A protein surface that mixes long, positively charged side chains with methionine and histidine poses a double problem: a binder must accommodate flexible charges that are comfortable in water while covering the less polar patches between them. The site studied here was such a surface on the archaeal large ribosomal subunit protein uL24, and the binder was a helical minibinder of 76 residues. All structures were computed, so every effect on binding is a prediction rather than a measurement.

Target sequence: MKSKKPKKQRKSQAKKPLHQRKRLVSAHLSKELMESLKRRSIPVRKGDSVKIMRGSFKGKSGKVVKVDLRKASVYIEKITRKKTDGSEVLVPINASNLLVTALDKSDERRLKGTR

Starting binder: SPDAKIDQVFDTYHEIVARGASEDDLRRLDRHFYAAVERAEEIADKGASPERRRELGEDYEAFMAVAREILAKLDQ

In silico complex, binder last:
């Protein structure tokens, strides 16, 4: 009698851990940047300059001070609200509401790693 | 309203880019997207006069006409 065994190689496709697939928070580039960099969007980083195009803060600009990858949110310098105790906290802004107007230049691979 | 039109322009543009429309389609759409963005910037800076609202409406309709064509191709 011959036995048949399931092949283990069907299980061998390694599952990628969630932390290997970087979650990115991308915003569209201004027309000038889009034309010069030949891309329509870029992952937002601390230090980038952005303009808010939608929402309560539309028309305002500032530097990115923090990016929250889990909420897909961007925190922008001086874009705050007051709490009931009078302190100010940065307001999370959805990256889809932003245009990037200037890039932080601290990582040159940022521009060469994609088309 | 102007805010609703800009919201739809941004949401539709994000969808089309994410779905990987062709470069030729994206170049056509870019012109209309950034025309609407420039109009929205004028409104944010100078206010929503009746003329600016009408001009945004025209930019919005031009954008949406191209966007619907591209979305129909992506749905195939």
């Amino acid at each position: 009698m011959k036995s048949k065994k399931p092949k283990k190689q069907r299980k061998s496709q390694a599952k990628k851990p969630l932390h290997q697939r970087k979650r990115l928070v991308s915003a569209h580039l201004s027309k000038e940047l889009m034309e010069s960099l030949k891309r329509r969007s870029i992952p937002v980083r601390k230090g980038d300059s952005v303009k808010i195009m939608r929402g309560s803060f539309k028309g305002k600009s500032g530097k990115v001070v923090k990016v929250d990858l889990r909420k897909a949110s961007v925190y922008i310098e001086k874009i705050t609200r007051k709490k009931t105790d009078g302190s100010e906290v940065l307001v999370p802004i959805n990256a889809s509401n932003l245009l990037v107007t200037a890039l932080d230049k601290s990582d040159e691979r940022r521009l060469k790693g994609t088309r | 309203s102007p805010d609703a039109k800009i919201d739809q322009v941004f949401d539709t543009y994000h969808e089309i880019v994410a779905r990987g429309a062709s470069e030729d389609d994206l170049r056509r759409l870019d012109r209309h997207f950034y025309a609407a963005v420039e109009r929205a910037e004028e409104i944010a800076d100078k206010g929503a006069s009746p003329e600016r609202r009408r001009e945004l409406g025209e930019d919005y309709e031009a954008f949406m006409a191209v966007a619907r064509e591209i979305l129909a191709k992506l749905d195939q």

In the starting model, binder helix 1 lay against target His28, Met53, Arg54, Lys58 and Ser96, while helix 2 met target Leu29 to Lys31, Met34, Arg40, Lys51 and Met53. Each step was compared with the baseline, the best design up to that point. Residues belong to the binder unless marked as the target's.

Introduced together in the first step, Ala44→Phe and Asp59→Ala gave a greatly improved predicted affinity. Ala44, on helix 2, had only grazed target Gly59, whereas the phenylalanine lay against target Met53, Lys58 and Gly59. Position 59, on helix 3, made no steady contact in either form. Elsewhere, Phe33 gained packing on target His28 and Asp3 on target Lys58, while Asp7 lost its salt bridge to target Arg54 and Asp30 its packing on target Met34. The ring's coverage of nonpolar surface was the likelier cause, although this step did not separate the swaps. Both were carried forward.

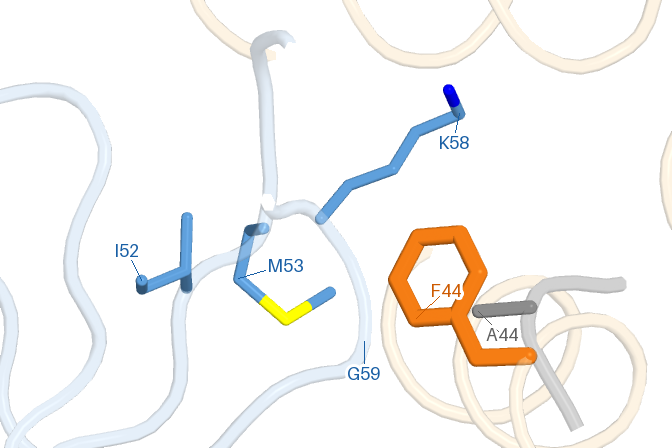
Ala44→Phe is shown with the old side chain in gray, the new one in orange, and target Ile52, Met53, Lys58 and Gly59 in blue. In every panel, a dashed line is a polar contact in that particular model; only those that persist from model to model count as bonds in the text.

The modelled grip of the Pro2→Asp variant on the target tightened. Neither residue, at the start of helix 1, made a lasting target contact. However, Ile6 now packed against target Arg54, and Asp7 and Asp30 recovered their lost contacts, while His14 left target Ser96. Aspartate often stabilizes the beginning of a helix, so the benefit may have been indirect. The swap joined the baseline.

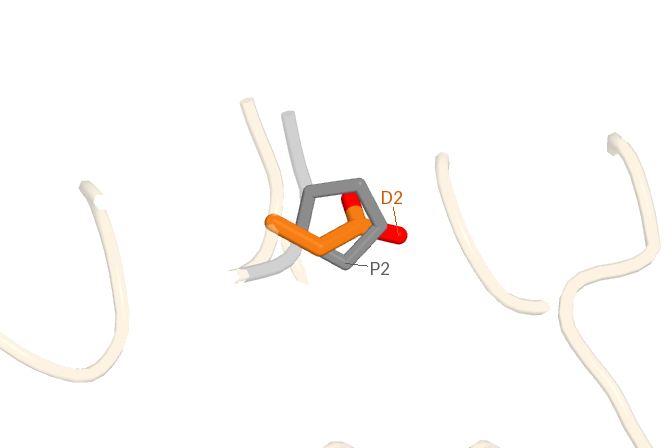
Pro2→Asp is shown with no target residue near enough to draw.

With Phe44→Met included, the binder was predicted to underperform the baseline by a wide margin. Methionine still reached target Met53 and Lys58 but not target Gly59. The binder shifted on the site, and target Arg54 lost both the Ile6 packing and the backbone hydrogen bond from Asp7. A flexible chain apparently could not replace the flat ring, and Phe44 stayed.

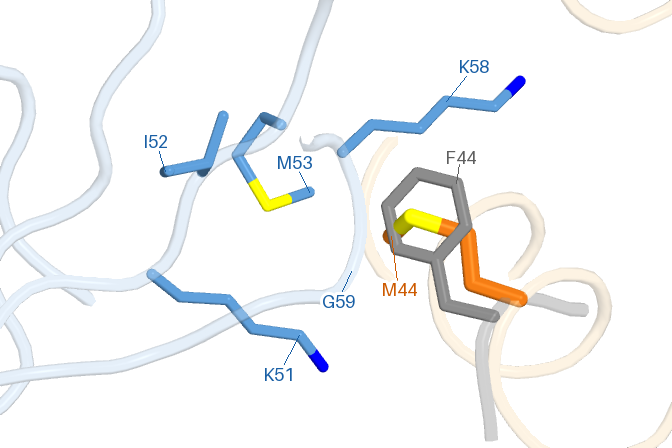
Phe44→Met is shown with target Lys51, Ile52, Met53, Lys58 and Gly59.

For Phe44→Leu, computed affinity was greatly diminished versus the baseline. Leucine touched the same target residues as phenylalanine, yet the binder again moved and Ile6 came away from target Arg54. Together with the methionine result, this suggested that the ring's size and shape mattered beyond hydrophobicity alone. The swap was dropped.

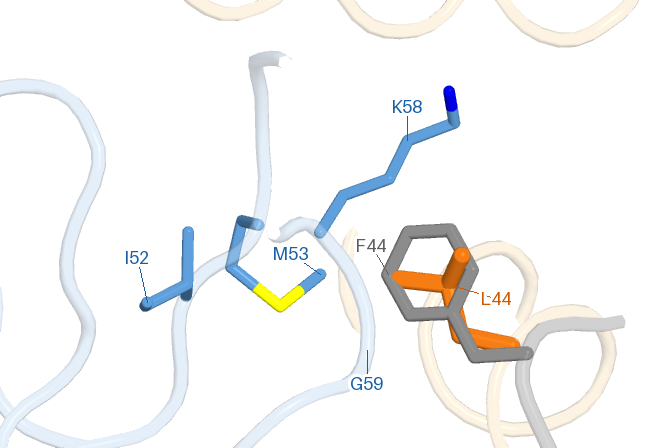
Phe44→Leu is shown with target Ile52, Met53, Lys58 and Gly59.

Introduced into helix 1, His14→Asp gave an improved predicted affinity. His14 had engaged target His28 in the starting model but no longer held a steady contact in the baseline. Aspartate formed a hydrogen bond to that histidine, plausibly because a short carboxylate is a good acceptor for an imidazole NH. This variant became the baseline.

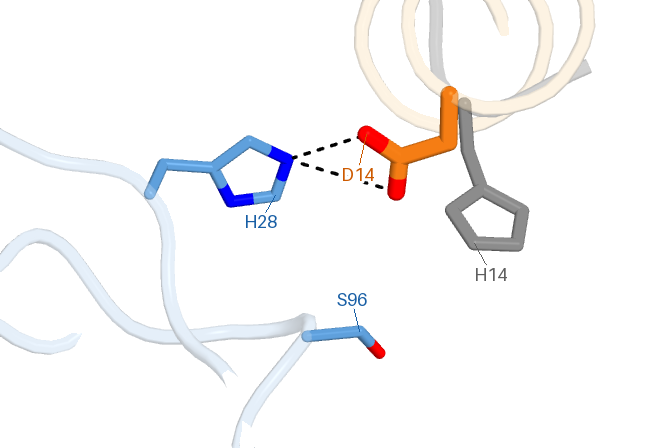
His14→Asp is shown with target His28 and Ser96.

The predicted grip of the variant carrying Asp7→Leu and Glu23→Arg loosened. On helix 1, leucine replaced a salt bridge and backbone hydrogen bond to target Arg54 with packing alone. That arginine also lost the Asp11 salt bridge and Phe10 packing, although Asp3 paired with it and bonded to the backbone of target Gly55. On helix 2, Arg23 gave up the salt bridge to target Arg40. Either the disturbed polar network or repulsion between arginines could have been responsible, and neither swap was kept.

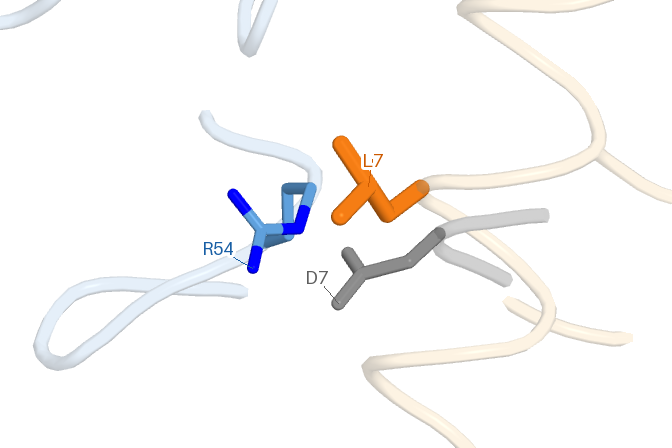
Asp7→Leu is shown with target Arg54.

With Tyr34→Lys and Val37→Ile included in helix 2, the binder was expected to underperform the baseline. Lysine kept contact with target Lys31 and Met34 but lost the tyrosine's packing on target Ser30 and its hydrogen bond to the backbone of target Leu29. Isoleucine rested against target Met53 and Leu99, which valine had only brushed. Losing the tyrosine probably outweighed that gain, but neither swap was tested alone. Both were discarded.

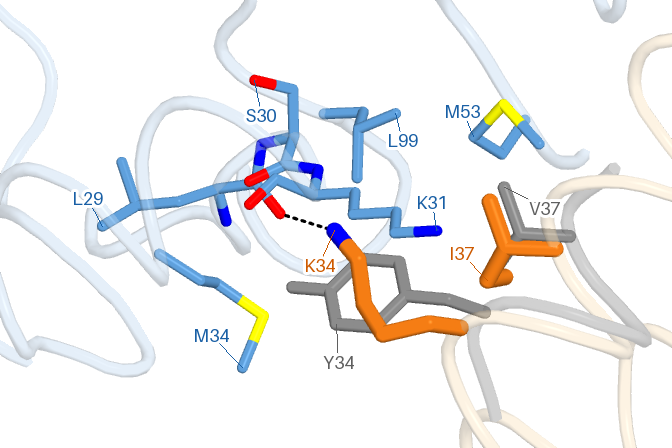
Tyr34→Lys and Val37→Ile are shown with target Leu29, Ser30, Lys31, Met34, Met53 and Leu99.

For Ala40→Ile, predicted affinity remained near that of the baseline. The larger helix 2 side chain packed against target Met53, which alanine had scarcely reached, but Glu41 lost its own packing there. One contact seemed to have been traded for another, and Ala40 stayed.

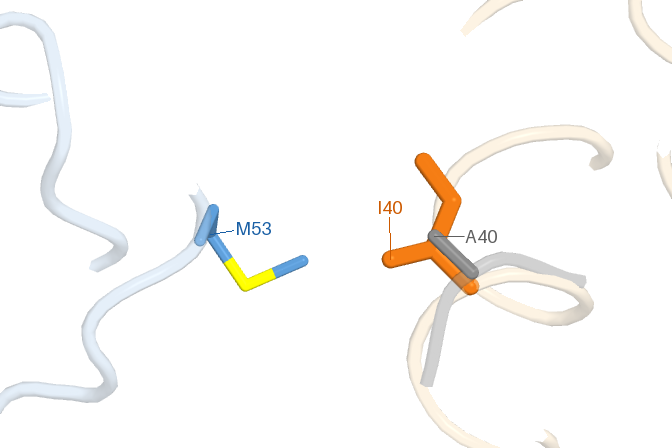
Ala40→Ile is shown with target Met53.

Introduced at the same position, Ala40→Leu left computed affinity essentially conserved. Leucine likewise met target Met53 at the expense of Glu41, and Asp7 lost its backbone hydrogen bond to target Arg54. Extra bulk of either shape brought no evident benefit, so the baseline stood.

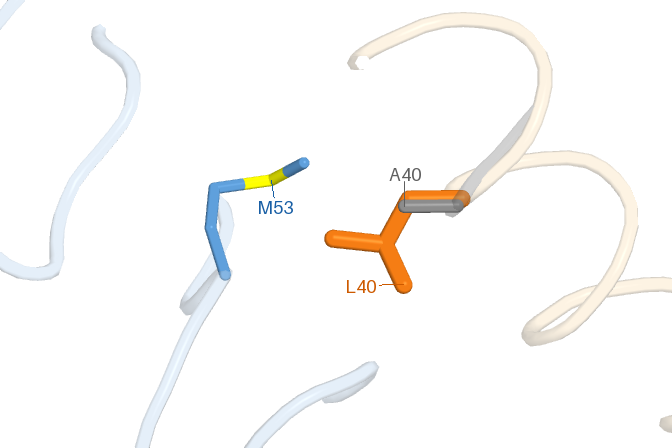
Ala40→Leu is shown with target Met53.

The modelled grip of the Glu41→Leu variant neither tightened nor loosened appreciably. Leucine preserved the helix 2 packing against target Lys51 and Met53 but could not form the salt bridge to that lysine, and the bridge from Asp7 to target Arg54 also disappeared. These charge pairs apparently added little net stability. Glu41 was kept.

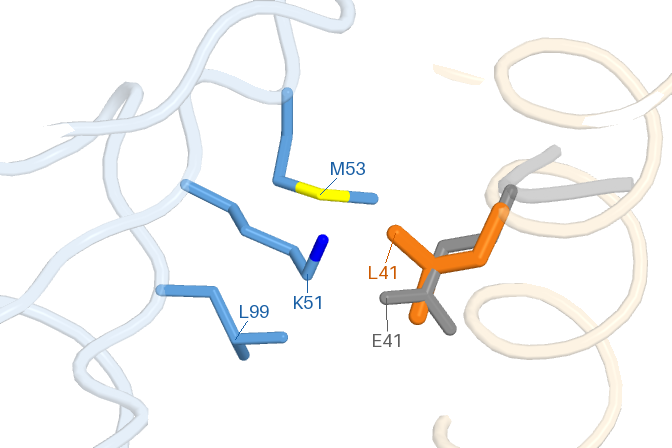
Glu41→Leu is shown with target Lys51, Met53 and Leu99.

With Asp3→Arg included, the binder was predicted to track the baseline closely. Reversing this charge early in helix 1 removed both the packing and the salt bridge with target Lys58. Water competes well for exposed ion pairs, which may explain the tolerance. The swap was not adopted.

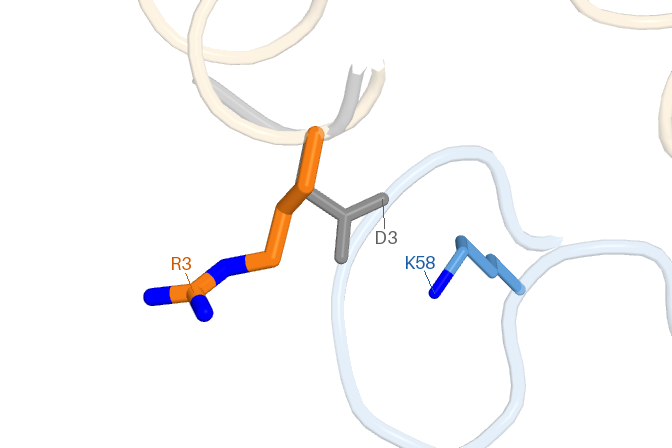
Asp3→Arg is shown with target Lys58.

For Phe10→Gln, predicted affinity fell far below the baseline. From helix 1, the ring had spanned target His28, Met53 and Arg54, whereas glutamine reached only the arginine. The Asp7 backbone hydrogen bond to target Arg54 and the Glu41 packing on target Met53 were lost too. A polar amide presumably could not supply the broad nonpolar face that held this region together, and Phe10 stayed.

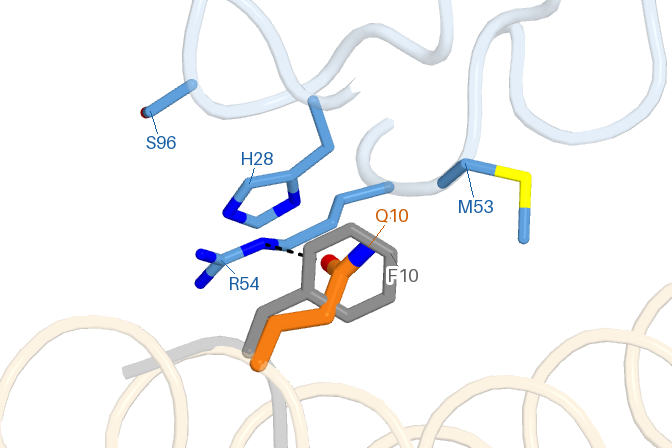
Phe10→Gln is shown with target His28, Met53, Arg54 and Ser96.

Introduced into helix 2, Glu23→Asp gave a roughly conserved predicted affinity. The shorter side chain kept its charge but no longer bridged to target Arg40. Loss of this bridge alone was therefore unlikely to explain the earlier decline with Asp7→Leu and Glu23→Arg. The baseline was unchanged.

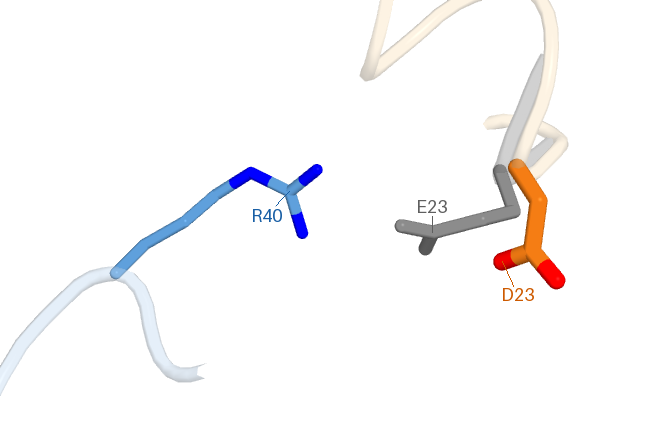
Glu23→Asp is shown with target Arg40.

The computed grip of the Arg27→Met variant stayed about the same. Both side chains only skimmed target Arg40 from helix 2, so there seemed to be little interaction to gain or lose. Arg27 remained.

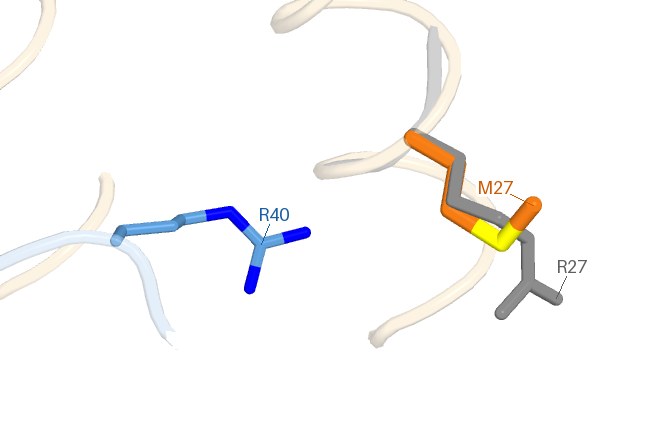
Arg27→Met is shown with target Arg40.

With Asp7→Ser and Arg27→Asn included, the binder was expected to bind much like the baseline. Serine kept the backbone hydrogen bond to target Arg54 and replaced the salt bridge with a hydrogen bond, while asparagine hydrogen-bonded to target Arg40. A neutral polar residue might thus suffice at position 7, although Asn27 could have masked a loss. Neither swap was carried forward.

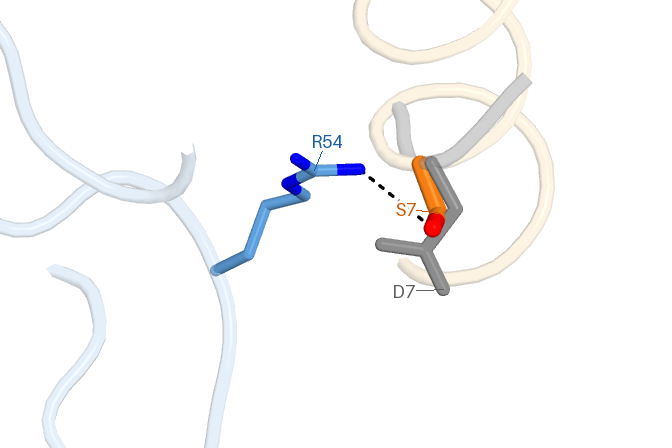
Asp7→Ser is shown with target Arg54.

For Ala65→Val, modelled affinity was retained from the baseline. This helix 3 position had no stable contact with the target before or after, consistent with the lack of effect. The swap was set aside.

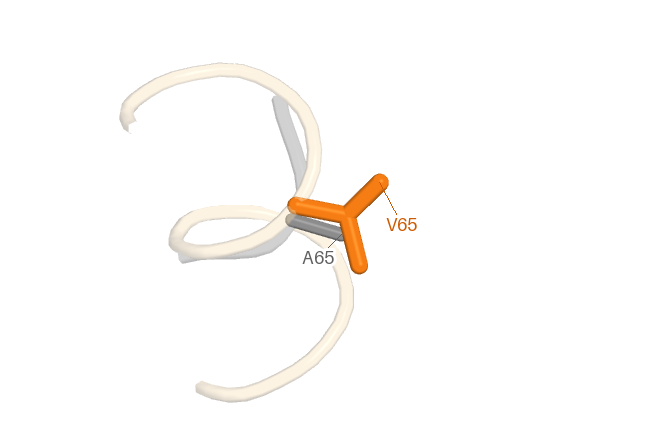
Ala65→Val is shown with no target residue near enough to draw.

Introduced together into helix 2, Leu26→Met and Glu38→Leu left predicted affinity about the same. Methionine lay against target Arg40 as leucine had. Position 38 lost a marginal contact with target Lys31, and Asp7 lost its salt bridge to target Arg54. Neither swap added a contact, and neither was kept.

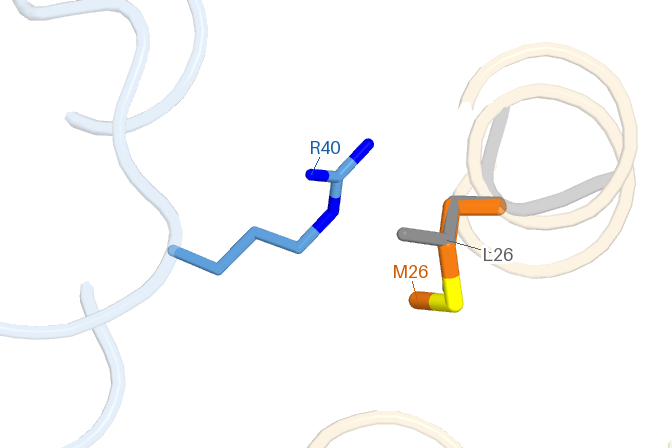
Leu26→Met is shown with target Arg40.

The predicted grip of the Tyr13→His variant was neither clearly tighter nor looser. Tyrosine on helix 1 had packed against target His28, whereas the smaller ring only grazed target His28 and Arg40, and Asp30 lost its packing on target Met34. These contacts appeared dispensable, and the baseline kept Tyr13.

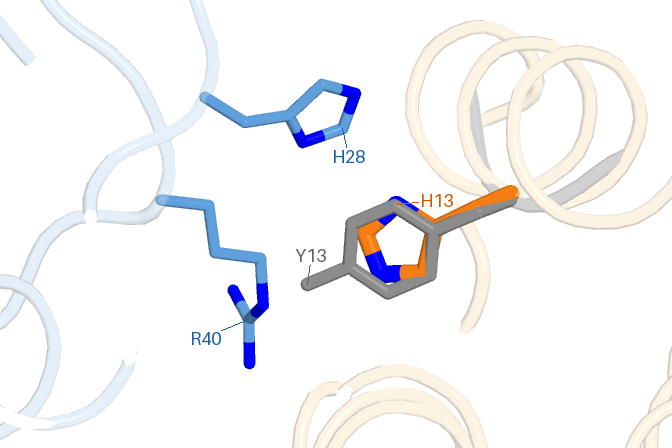
Tyr13→His is shown with target His28 and Arg40.

The best design overall combined Pro2→Asp, His14→Asp, Ala44→Phe and Asp59→Ala. It was predicted to bind far better than the starting design, and its interface was modelled with confidence.

Final binder: SDDAKIDQVFDTYDEIVARGASEDDLRRLDRHFYAAVERAEEIFDKGASPERRRELGEAYEAFMAVAREILAKLDQ

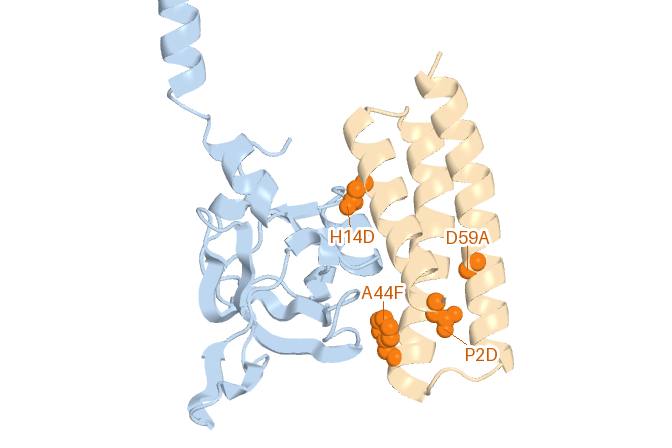
The whole final complex is shown with the target in pale blue, the binder in pale orange, and side chains that differ from the start as orange spheres.

Above all, the predictions favored aromatic rings beside target Met53: Phe10, which also reached target His28 and Arg54, and Phe44, which also covered target Lys58 and Gly59. They favored aspartate at position 14, as a hydrogen-bond partner for target His28, and at position 2, where it seemed to act indirectly. Paired swaps gave weaker support for tyrosine at position 34, against the backbone of target Leu29, and for a hydrogen-bonding side chain at position 7, facing target Arg54.

The predictions disfavored methionine or leucine at position 44, glutamine at position 10, and the combinations of Leu7 with Arg23 and Lys34 with Ile37. Added bulk at position 40 gained nothing, and the salt bridges from positions 3, 23 and 41 could each be given up. Despite its positive charge, the modelled site appeared to reward well-fitted rings and specific hydrogen bonds more than any single charge pair tested.